A helical binder for the sheet of a DUF4412 protein

How does a helix hold on to a sheet that mixes oily side chains with charged ones? Nonpolar surface has to be covered closely, while any polar group that loses its water needs a partner in return. That is the problem posed by our target, a DUF4412 domain-containing protein from Hyphomicrobiales.

The target sequence: MALWASLVPALGQDRGFVLFGHRDFEMDAVQGDGGKMVRLRYLAEKRMLRIEALDGSDQVMLRDLAQGDVLILVAEGQRGVYGTRARPILGSNVVPGDETREVAGETCRDARVNGATICLANDGIPLVMEEGNVPVRAIRLLRQTQNPALFAPPRDAKILPLPRSAQTAPTAPP

We start from this 65-residue minibinder, which presents two helices to the site: MEEEELEFDDDDEDDDEEVKEFKKKLKDFFKFIFKLNVALGDDKEKAKEDFKKLFKFAIKELKKK

Modelled complex:
């Protein structure tokens, strides 16, 4: 008689959300009332964000949430990719409060995350991300499988590290 | 406070209209992702410095043509 039942974890596991959640999505979002719009894509398998401008430019941010790597693609005609490192977002459980909103046809609940207010859908998708007085707010959400190829720079991209400005003077080219 | 806004010192009257439009769109994009990244927990001062340097570097690379 064996007693190796994996008594998982159904206990206590439902109290919080993993920020961004476990499912791929595409979202259109605006900042404040100004009409500046981006498309945000999430690849849940790798916890990667892609944010692209929707103003006819080819500008993209890729962010590896787990490791904090950020790449900025500034790339019409040039495939320049500028890298920096930001704070990792390790998917800690986030416990929202009782305040709800309706955003992009979804109900979400407010949570405090690192000094910001983030309104989370039932599956952890952030529909509002507000630091200070100007939120980033979803206007359309699709829970849809994302193409992993979109979450890497083009193969011919030239990756250029950010100059080390914290210690050295900015550029005076020779 | 209002001092936390990301600003770029980038006026160059010699720029043609294509460069001016690129600058405007890049500034708008960087301002958007700056606020998003700070909401996600990034250090505000480091992010501000990074985006200012990225902006200058991107314009320098654009003008190398």
């Amino acid at each position: 008689m064996a007693l190796w039942a994996s008594l998982v974890p159904a206990l206590g596991q439902d109290r919080g959300f993993v920020l961004f959640g476990h499912r791929d999505f595409e979202m259109d979002a605006v900042q404040g009332d100004g009409g500046k719009m981006v498309r945000l894509r999430y690849l849940a398998e790798k916890r990667m964000l892609r944010i692209e401008a929707l103003d006819g430019s080819d500008q993209v941010m890729l962010r590896d949430l787990a490791q904090g790597d950020v790449l900025i693609l500034v790339a019409e005609g040039q495939r320049g990719v500028y890298g920096t490192r930001a704070r990792p977002i390790l998917g800690s459980n986030v416990v929202p409060g009782d305040e709800t909103r309706e955003v992009a046809g979804e109900t979400c609940r407010d949570a405090r995350v690192n000094g910001a207010t983030i309104c989370l859908a039932n599956d952890g998708i952030p529909l509002v991300m507000e630091e200070g007085n100007v939120p980033v707010r979803a206007i359309r959400l699709l829970r849809q499988t994302q193409n992993p190829a979109l979450f890497a720079p083009p193969r011919d991209a030239k990756i250029l590290p950010l100059p080390r400005s914290a210690q050295t003077a900015p550029t005076a080219p020779p | 406070m209002e001092e936390e806004e990301l600003e770029f010192d980038d006026d160059d009257e010699d720029d043609d209209e294509e460069v001016k439009e690129f600058k405007k769109k890049l500034k708008d994009f960087f301002k958007f992702i700056f606020k998003l990244n700070v909401a996600l927990g990034d250090d505000k001062e480091k992010a501000k410095e990074d985006f200012k340097k990225l902006f200058k570097f991107a314009i320098k690379e654009l003008k190398k043509k």

Every structure and outcome here is computed, and none has been checked by experiment. Each step makes swaps in the binder and compares the result with the best design so far, the template.

Step 1 combines K35R and L54I. Binder Lys35 rests on target Gln31, and Leu54, in the second helix, lies against the target's Ile72, Tyr82 and Leu162. The pair comes out ahead in the prediction and becomes the template. Isoleucine keeps the same neighbors, while arginine adds a salt bridge and a backbone hydrogen bond to target Glu131. That new pairing is a plausible reason, though neither swap is tested alone.

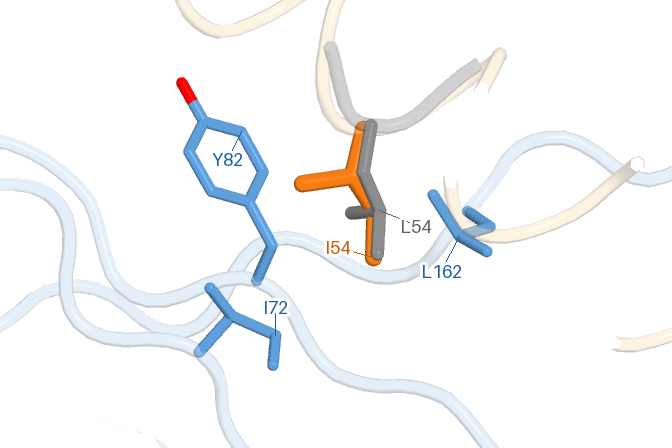
L54I beside target Ile72, Tyr82 and Leu162, with the old side chain gray, the new one orange and the target's residues blue. Dashes in these pictures mark polar contacts in a single prediction; a bond that most other predictions lack is treated as absent in the text.

Step 2 tries D50S and E61H. Binder Asp50 hydrogen-bonds to target Thr84 and touches Leu162, while Glu61 only grazes the target's Tyr82. Predicted affinity holds steady, and the template stays. Serine preserves the hydrogen bond and histidine remains peripheral, so neither acidic charge seems essential.

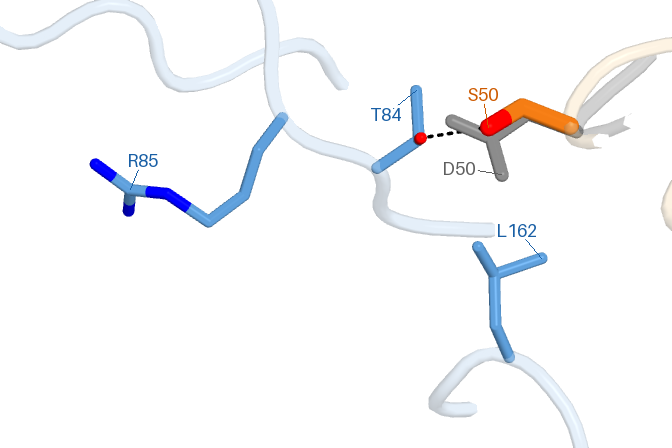
D50S with target Thr84, Arg85 and Leu162.

In step 3, N37D and D42G alter two partners of target Arg63. Binder Asn37 hydrogen-bonds to it and touches target Met61; Asp42, in the loop between the helices, forms a salt bridge with it and also meets Ala86 and the Arg87 backbone. The calculation disfavors the pair. Asp37 takes over the salt bridge but leaves Met61, and glycine gives up the loop's contacts. Moving the charge apparently cannot replace that anchoring.

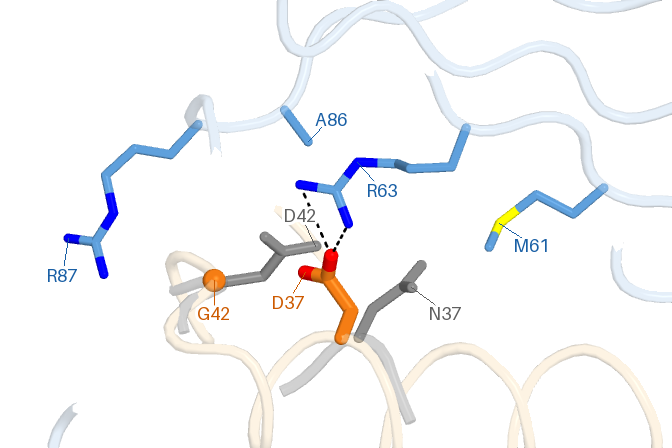
D42G and N37D with target Met61, Arg63, Ala86 and Arg87.

Step 4 brings F30H and I54L, at two binder residues that share target Ile72; Ile54 also touches Tyr82 and Leu162. Predicted affinity decreases. Histidine gains a hydrogen bond to target Tyr82, but the binder shifts and its first helix loses contacts elsewhere. A polar ring may suit this oily patch poorly, although the return to leucine could also contribute.

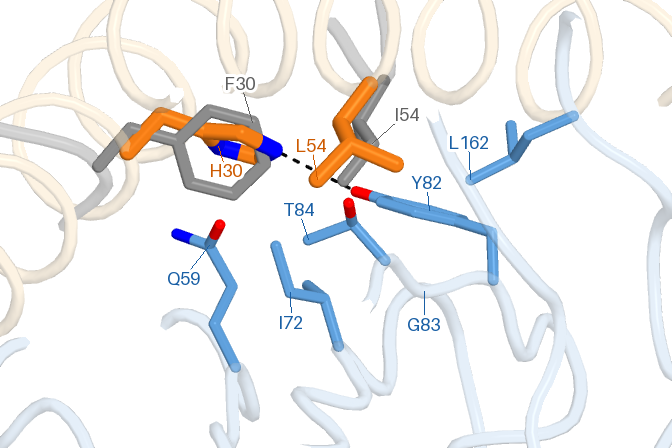
I54L and F30H near target Ile72, Tyr82, Thr84 and Leu162.

Step 5 makes K31M, F32W, R35M and L40P. Binder Lys31 skims target Gln31, and Arg35 pairs with Glu131. Phe32 spreads across the target's Val30, Lys36, Val38 and Val136, and Leu40 sits on Phe20 and Ile89. The variant falls far behind in the prediction. The binder moves, the salt bridge disappears, and proline abandons both of leucine's partners. Proline also lacks the backbone NH a helix uses, making it one suspect among several.

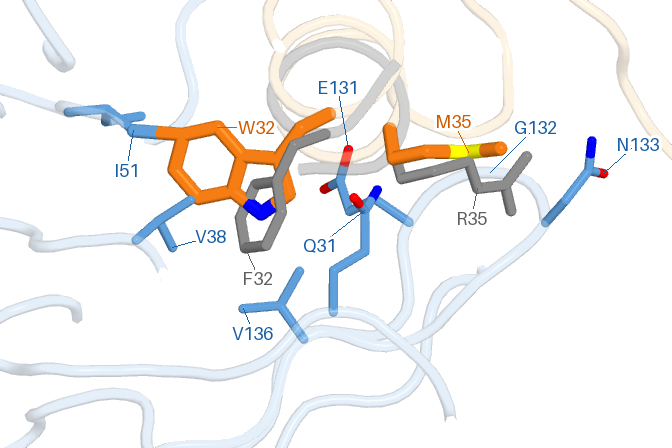
F32W and R35M around target Gln31, Val38, Ile51 and Glu131.

For step 6 the swaps are F29S and F32S. Binder Phe29 covers target Ile51, Ala53, Val60 and their neighbors, a turn away from Phe32 and its valine-rich patch. This is strongly disfavored by the calculation. The serines hydrogen-bond to the target's Ser57, Gln59 and Gln31, but such bonds, which water can also supply, probably repay little of the lost burial.

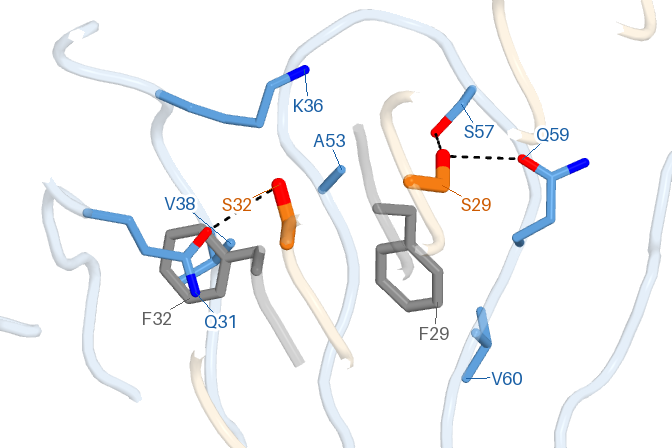
F29S and F32S with target Gln31, Val38, Ala53, Ser57 and Gln59.

Step 7 joins K25Q, F32P, L40F and K44E. Binder Lys25 bonds to the backbone of target Asp55 and Lys44 pairs with Glu131, while Phe32 and Leu40 fill their nonpolar patches. The design comes out behind in the prediction. Phe40 reaches further, to target Leu49 and Met129, but the Asp55 bond goes, proline covers less than the ring did, and Glu44 faces a like charge. Those costs could mask any benefit at position 40.

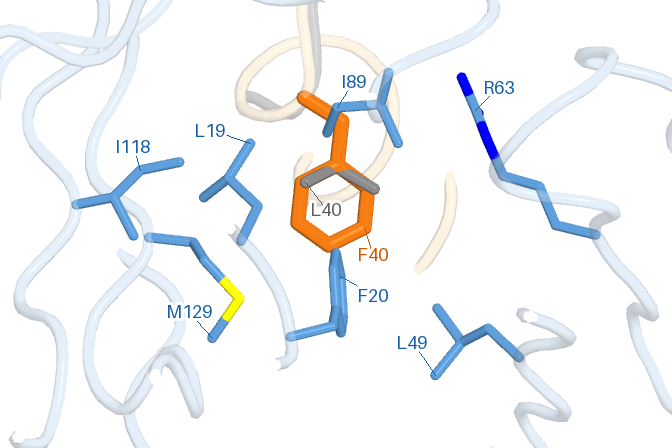
L40F among target Phe20, Leu49, Ile89 and Met129.

Step 8 pairs F32M, again at the ring lying over target Val38, with L62Y, where the leucine has no lasting contact. The prediction is essentially unchanged, so we keep the template. Methionine retains target Gln31 and Val38, and tyrosine finds Arg79. A flexible nonpolar chain may stand in for the ring, unless the tyrosine is offsetting a loss.

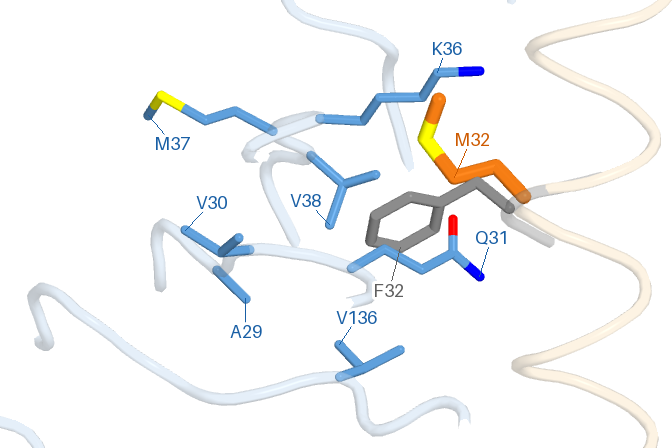
F32M with target Val30, Gln31, Lys36, Val38 and Val136.

Step 9 tries K25R, L36I, K53R and F57Q. Binder Lys25 holds the backbone of target Asp55, and Leu36 rests on Ile51, Met129 and Val136. Lys53 brushes the stretch around target Pro163, and Phe57 touches Tyr82, Leu162 and Pro163. Predicted affinity increases, and all four swaps enter the template. Arg25 keeps the hydrogen bond and lies closer along Asp55, Ile36 keeps leucine's partners, Arg53 settles on Pro163, and Gln57 retains only Tyr82. Small refinements of fit may add up, but the contacts single out no cause.

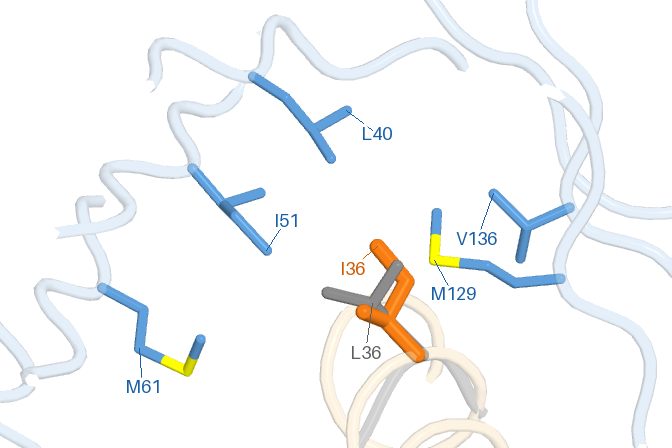
L36I facing target Ile51, Met129 and Val136.

In step 10 we have A39R and K65Q. Binder Ala39 touches target Met129, and the terminal Lys65 has no regular partner. The calculation rates this about level with the template, which stands. Arg39 hydrogen-bonds to the target backbone at Met129, Glu131 and Val134, and Gln65 reaches Arg79. Yet binder Arg35 loses its salt bridge to Glu131, so gains and losses may cancel.

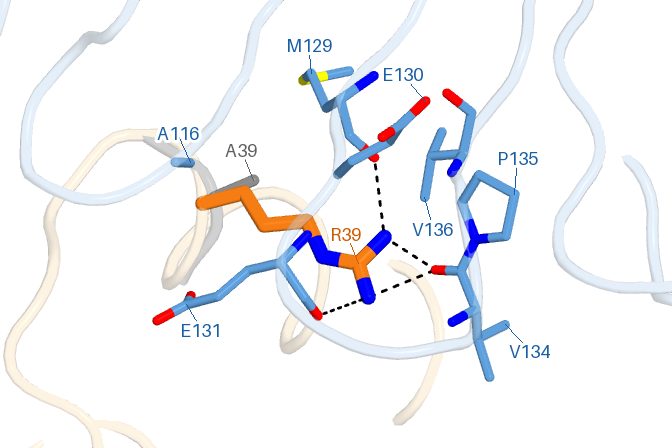
A39R beside target Met129, Glu130, Glu131 and Val134.

Step 11 combines L26V, I36W, A39H and D42E. Binder Leu26 leans on target Gln59, Ile36 and Ala39 share Met129, and Asp42 pairs with Arg63. Predicted affinity decreases sharply. Tryptophan and histidine touch more of the target, but binder Phe29 and Phe32 lose some of their contacts, suggesting crowding. Valine also withdraws from Gln59, and glutamate misses the salt bridge despite keeping the charge.

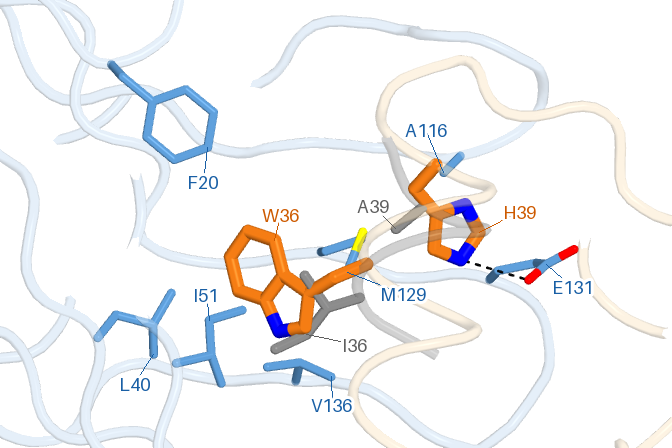
I36W and A39H with target Phe20, Ile51, Met129 and Glu131.

Step 12 makes E4R, at a binder residue with no stable contact, and N37F, at the asparagine beside target Met61 and Arg63. Neither design leads in the prediction, and the template remains. Arg4 stays unengaged, while the ring trades the hydrogen bond for packing that extends to target Val70 and Ala86. Either kind of contact seems to serve here.

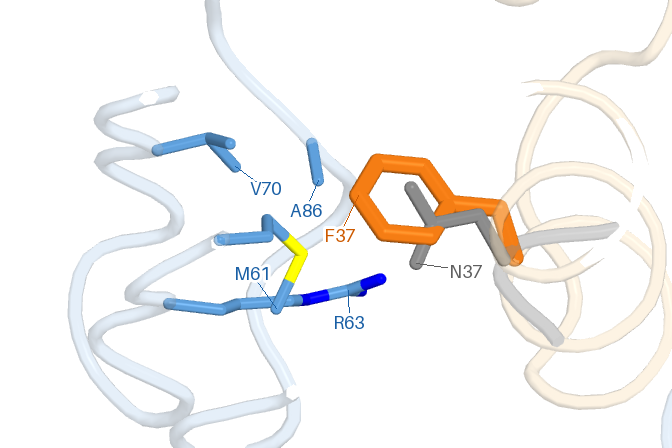
N37F among target Met61, Arg63, Val70 and Ala86.

Step 13 tests R25D and A39Y, replacing the binder's arginine at target Asp55 and its alanine at Met129. The pair is disfavored by the calculation. Asp25 loses the backbone bond and sets one negative charge beside another. Tyrosine gains contacts, but binder Arg35 again parts from target Glu131. Since that loss was tolerated in step 10, repulsion is an attractive, though unproven, explanation.

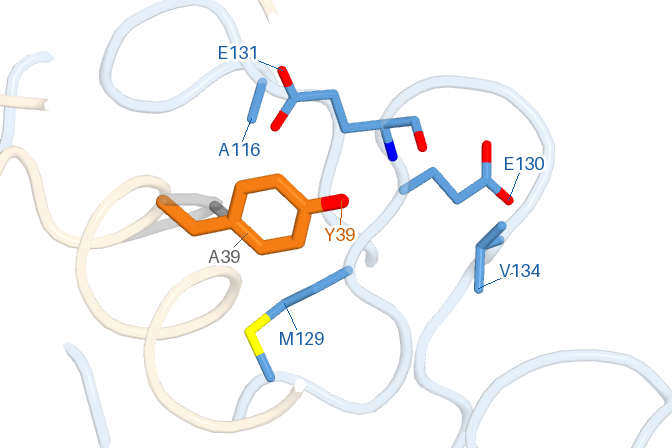
A39Y with target Ala116, Met129, Glu130 and Glu131.

Step 14 introduces L26F, D42L, K46M and F51A. In the binder, Leu26 meets target Gln59, Asp42 holds Arg63 and Arg87, Lys46 bonds to the Arg85 backbone, and Phe51 touches Ile72. The result trails far behind in the prediction. Phe26 hardly reaches Gln59, and the other new residues keep no steady contact. Nonpolar chains cannot make those polar links, which likely explains part of the loss.

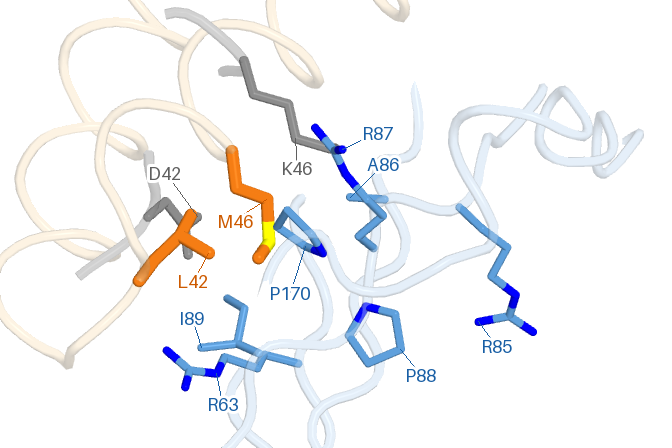
K46M and D42L near target Arg63, Arg85, Ala86 and Arg87.

Step 15 applies F32H and L40A to the binder's ring over target Val38 and Val136 and its leucine on Phe20 and Ile89. There is a large decrease in predicted affinity. Histidine bonds to target Gln31 but leaves Val30 and Val136, alanine falls short of Ile89, and the binder slides. Weakening two nonpolar contacts together probably unseats the helix.

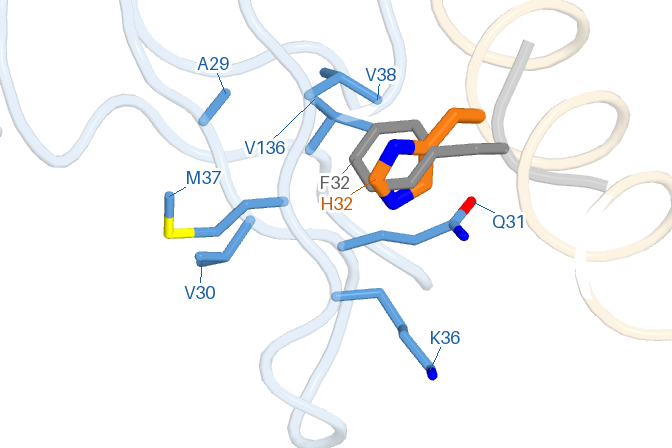
F32H with target Val30, Gln31, Val38 and Val136.

Step 16 makes I33F, V38Y, R53S and L62R. Binder Ile33 nestles among target Ile51, Met61 and Ile72, while Val38, Arg53 and Leu62 touch Glu131, Pro163 and Arg79, respectively. The calculation strongly disfavors this set. Phe33 loses Ile72, Tyr38 stays on Glu131 as binder Lys44 loses its salt bridge there, and Ser53 and Arg62 largely disengage. The rings may be too bulky, and Arg62 may be repelled by target Arg79.

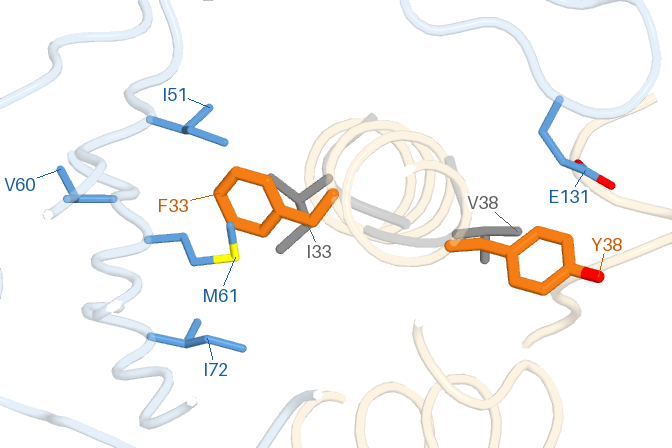
I33F and V38Y with target Ile51, Met61, Ile72 and Glu131.

Step 17 tries L40P, I54F, Q57D and L62I. Binder Leu40 contacts target Phe20 and Ile89, Ile54 and Gln57 share Tyr82, and Leu62 meets Arg79. This variant lands far behind in the prediction. No reliable placement emerges, so there are no new contacts to interpret. Proline at position 40 is again a suspect, but only on general chemical grounds.

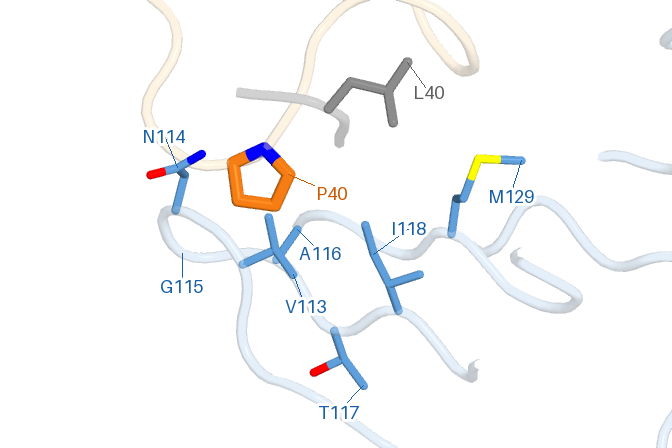
L40P, with the variant laid onto the earlier design's pose, near target Asn114, Ala116, Ile118 and Met129.

Step 18 combines F29H, R35L, L40E and D42S. Binder Phe29 spans the patch around target Ile51, Leu40 covers Phe20 and Ile89, and Arg35 and Asp42 pair with Glu131 and Arg63. Predicted affinity drops steeply. The binder shifts, histidine covers less of the sheet, and both salt bridges vanish. Glu40 finds target Arg47 but leaves Phe20. Putting polar groups on nonpolar patches while removing paired charges probably costs twice over.

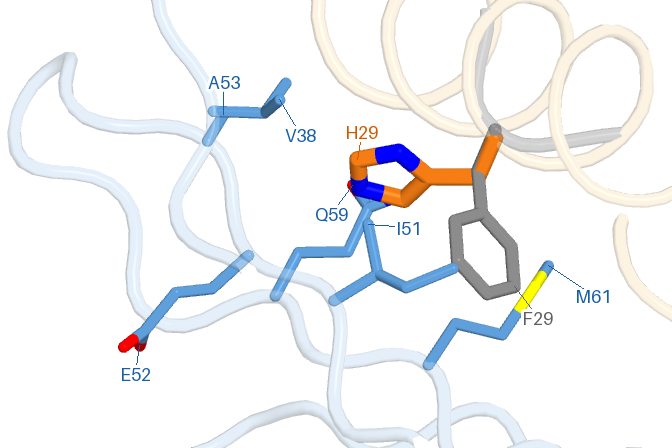
F29H, with the old binder laid onto the new pose, beside target Val38, Ile51, Ala53 and Met61.

Step 19 makes A58I and K65Q, where binder Ala58 touches target Tyr82 and Lys65 has no settled partner. The prediction scarcely moves, and the template is kept. Isoleucine adds target Val74 and glutamine stays free, so this edge appears to have room without rewarding extra bulk.

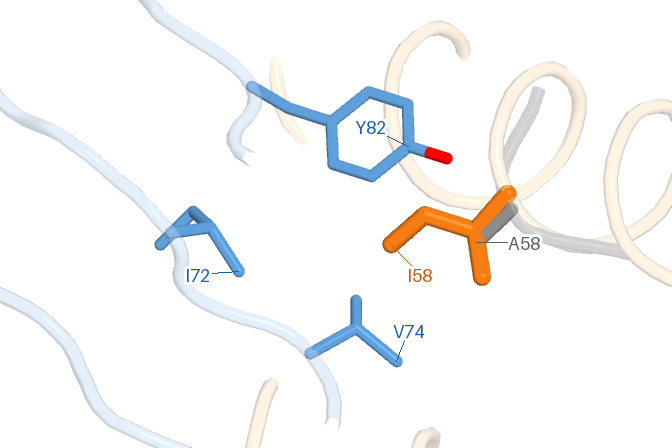
A58I with target Ile72, Val74 and Tyr82.

The best design is therefore the template from step 9, carrying K25R, K35R, L36I, K53R, L54I and F57Q. It comes out ahead of the start in the prediction, with a confidently modelled interface.

Its sequence: MEEEELEFDDDDEDDDEEVKEFKKRLKDFFKFIFRINVALGDDKEKAKEDFKRIFKQAIKELKKK

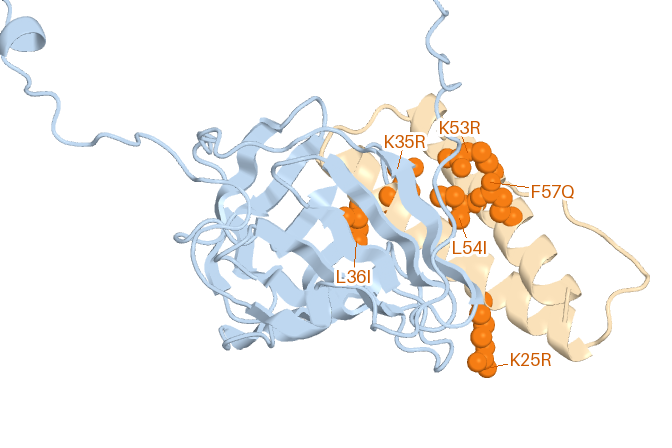
The whole final complex, with the target pale blue, the binder pale orange and the side chains that differ from the start as orange spheres.

So what does this target want? Bearing in mind that swaps always come in groups, the predictions favor a nonpolar stripe along the binder's first helix: phenylalanine at 29 and 30, phenylalanine or perhaps methionine at 32, and branched aliphatic chains at 33, 36 and 40. These cover the target's Phe20, Val38, Ile51, Met61, Ile72, Ile89 and Val136, with binder Ile54 against Tyr82 alongside.

Around that stripe, they favor arginine at 25 for the backbone of target Asp55, positive residues at 35 and 44 for Glu131, and aspartate specifically at 42 for Arg63. Binder positions 37, 50, 58, 61 and 65 look more forgiving. The calculations argue against proline in the first helix, small or polar residues in the stripe, larger rings at 33 and 36, and acids facing target Asp55 or Glu131. Extra contacts, as at position 39, bring no predicted gain when neighboring ones are lost in exchange.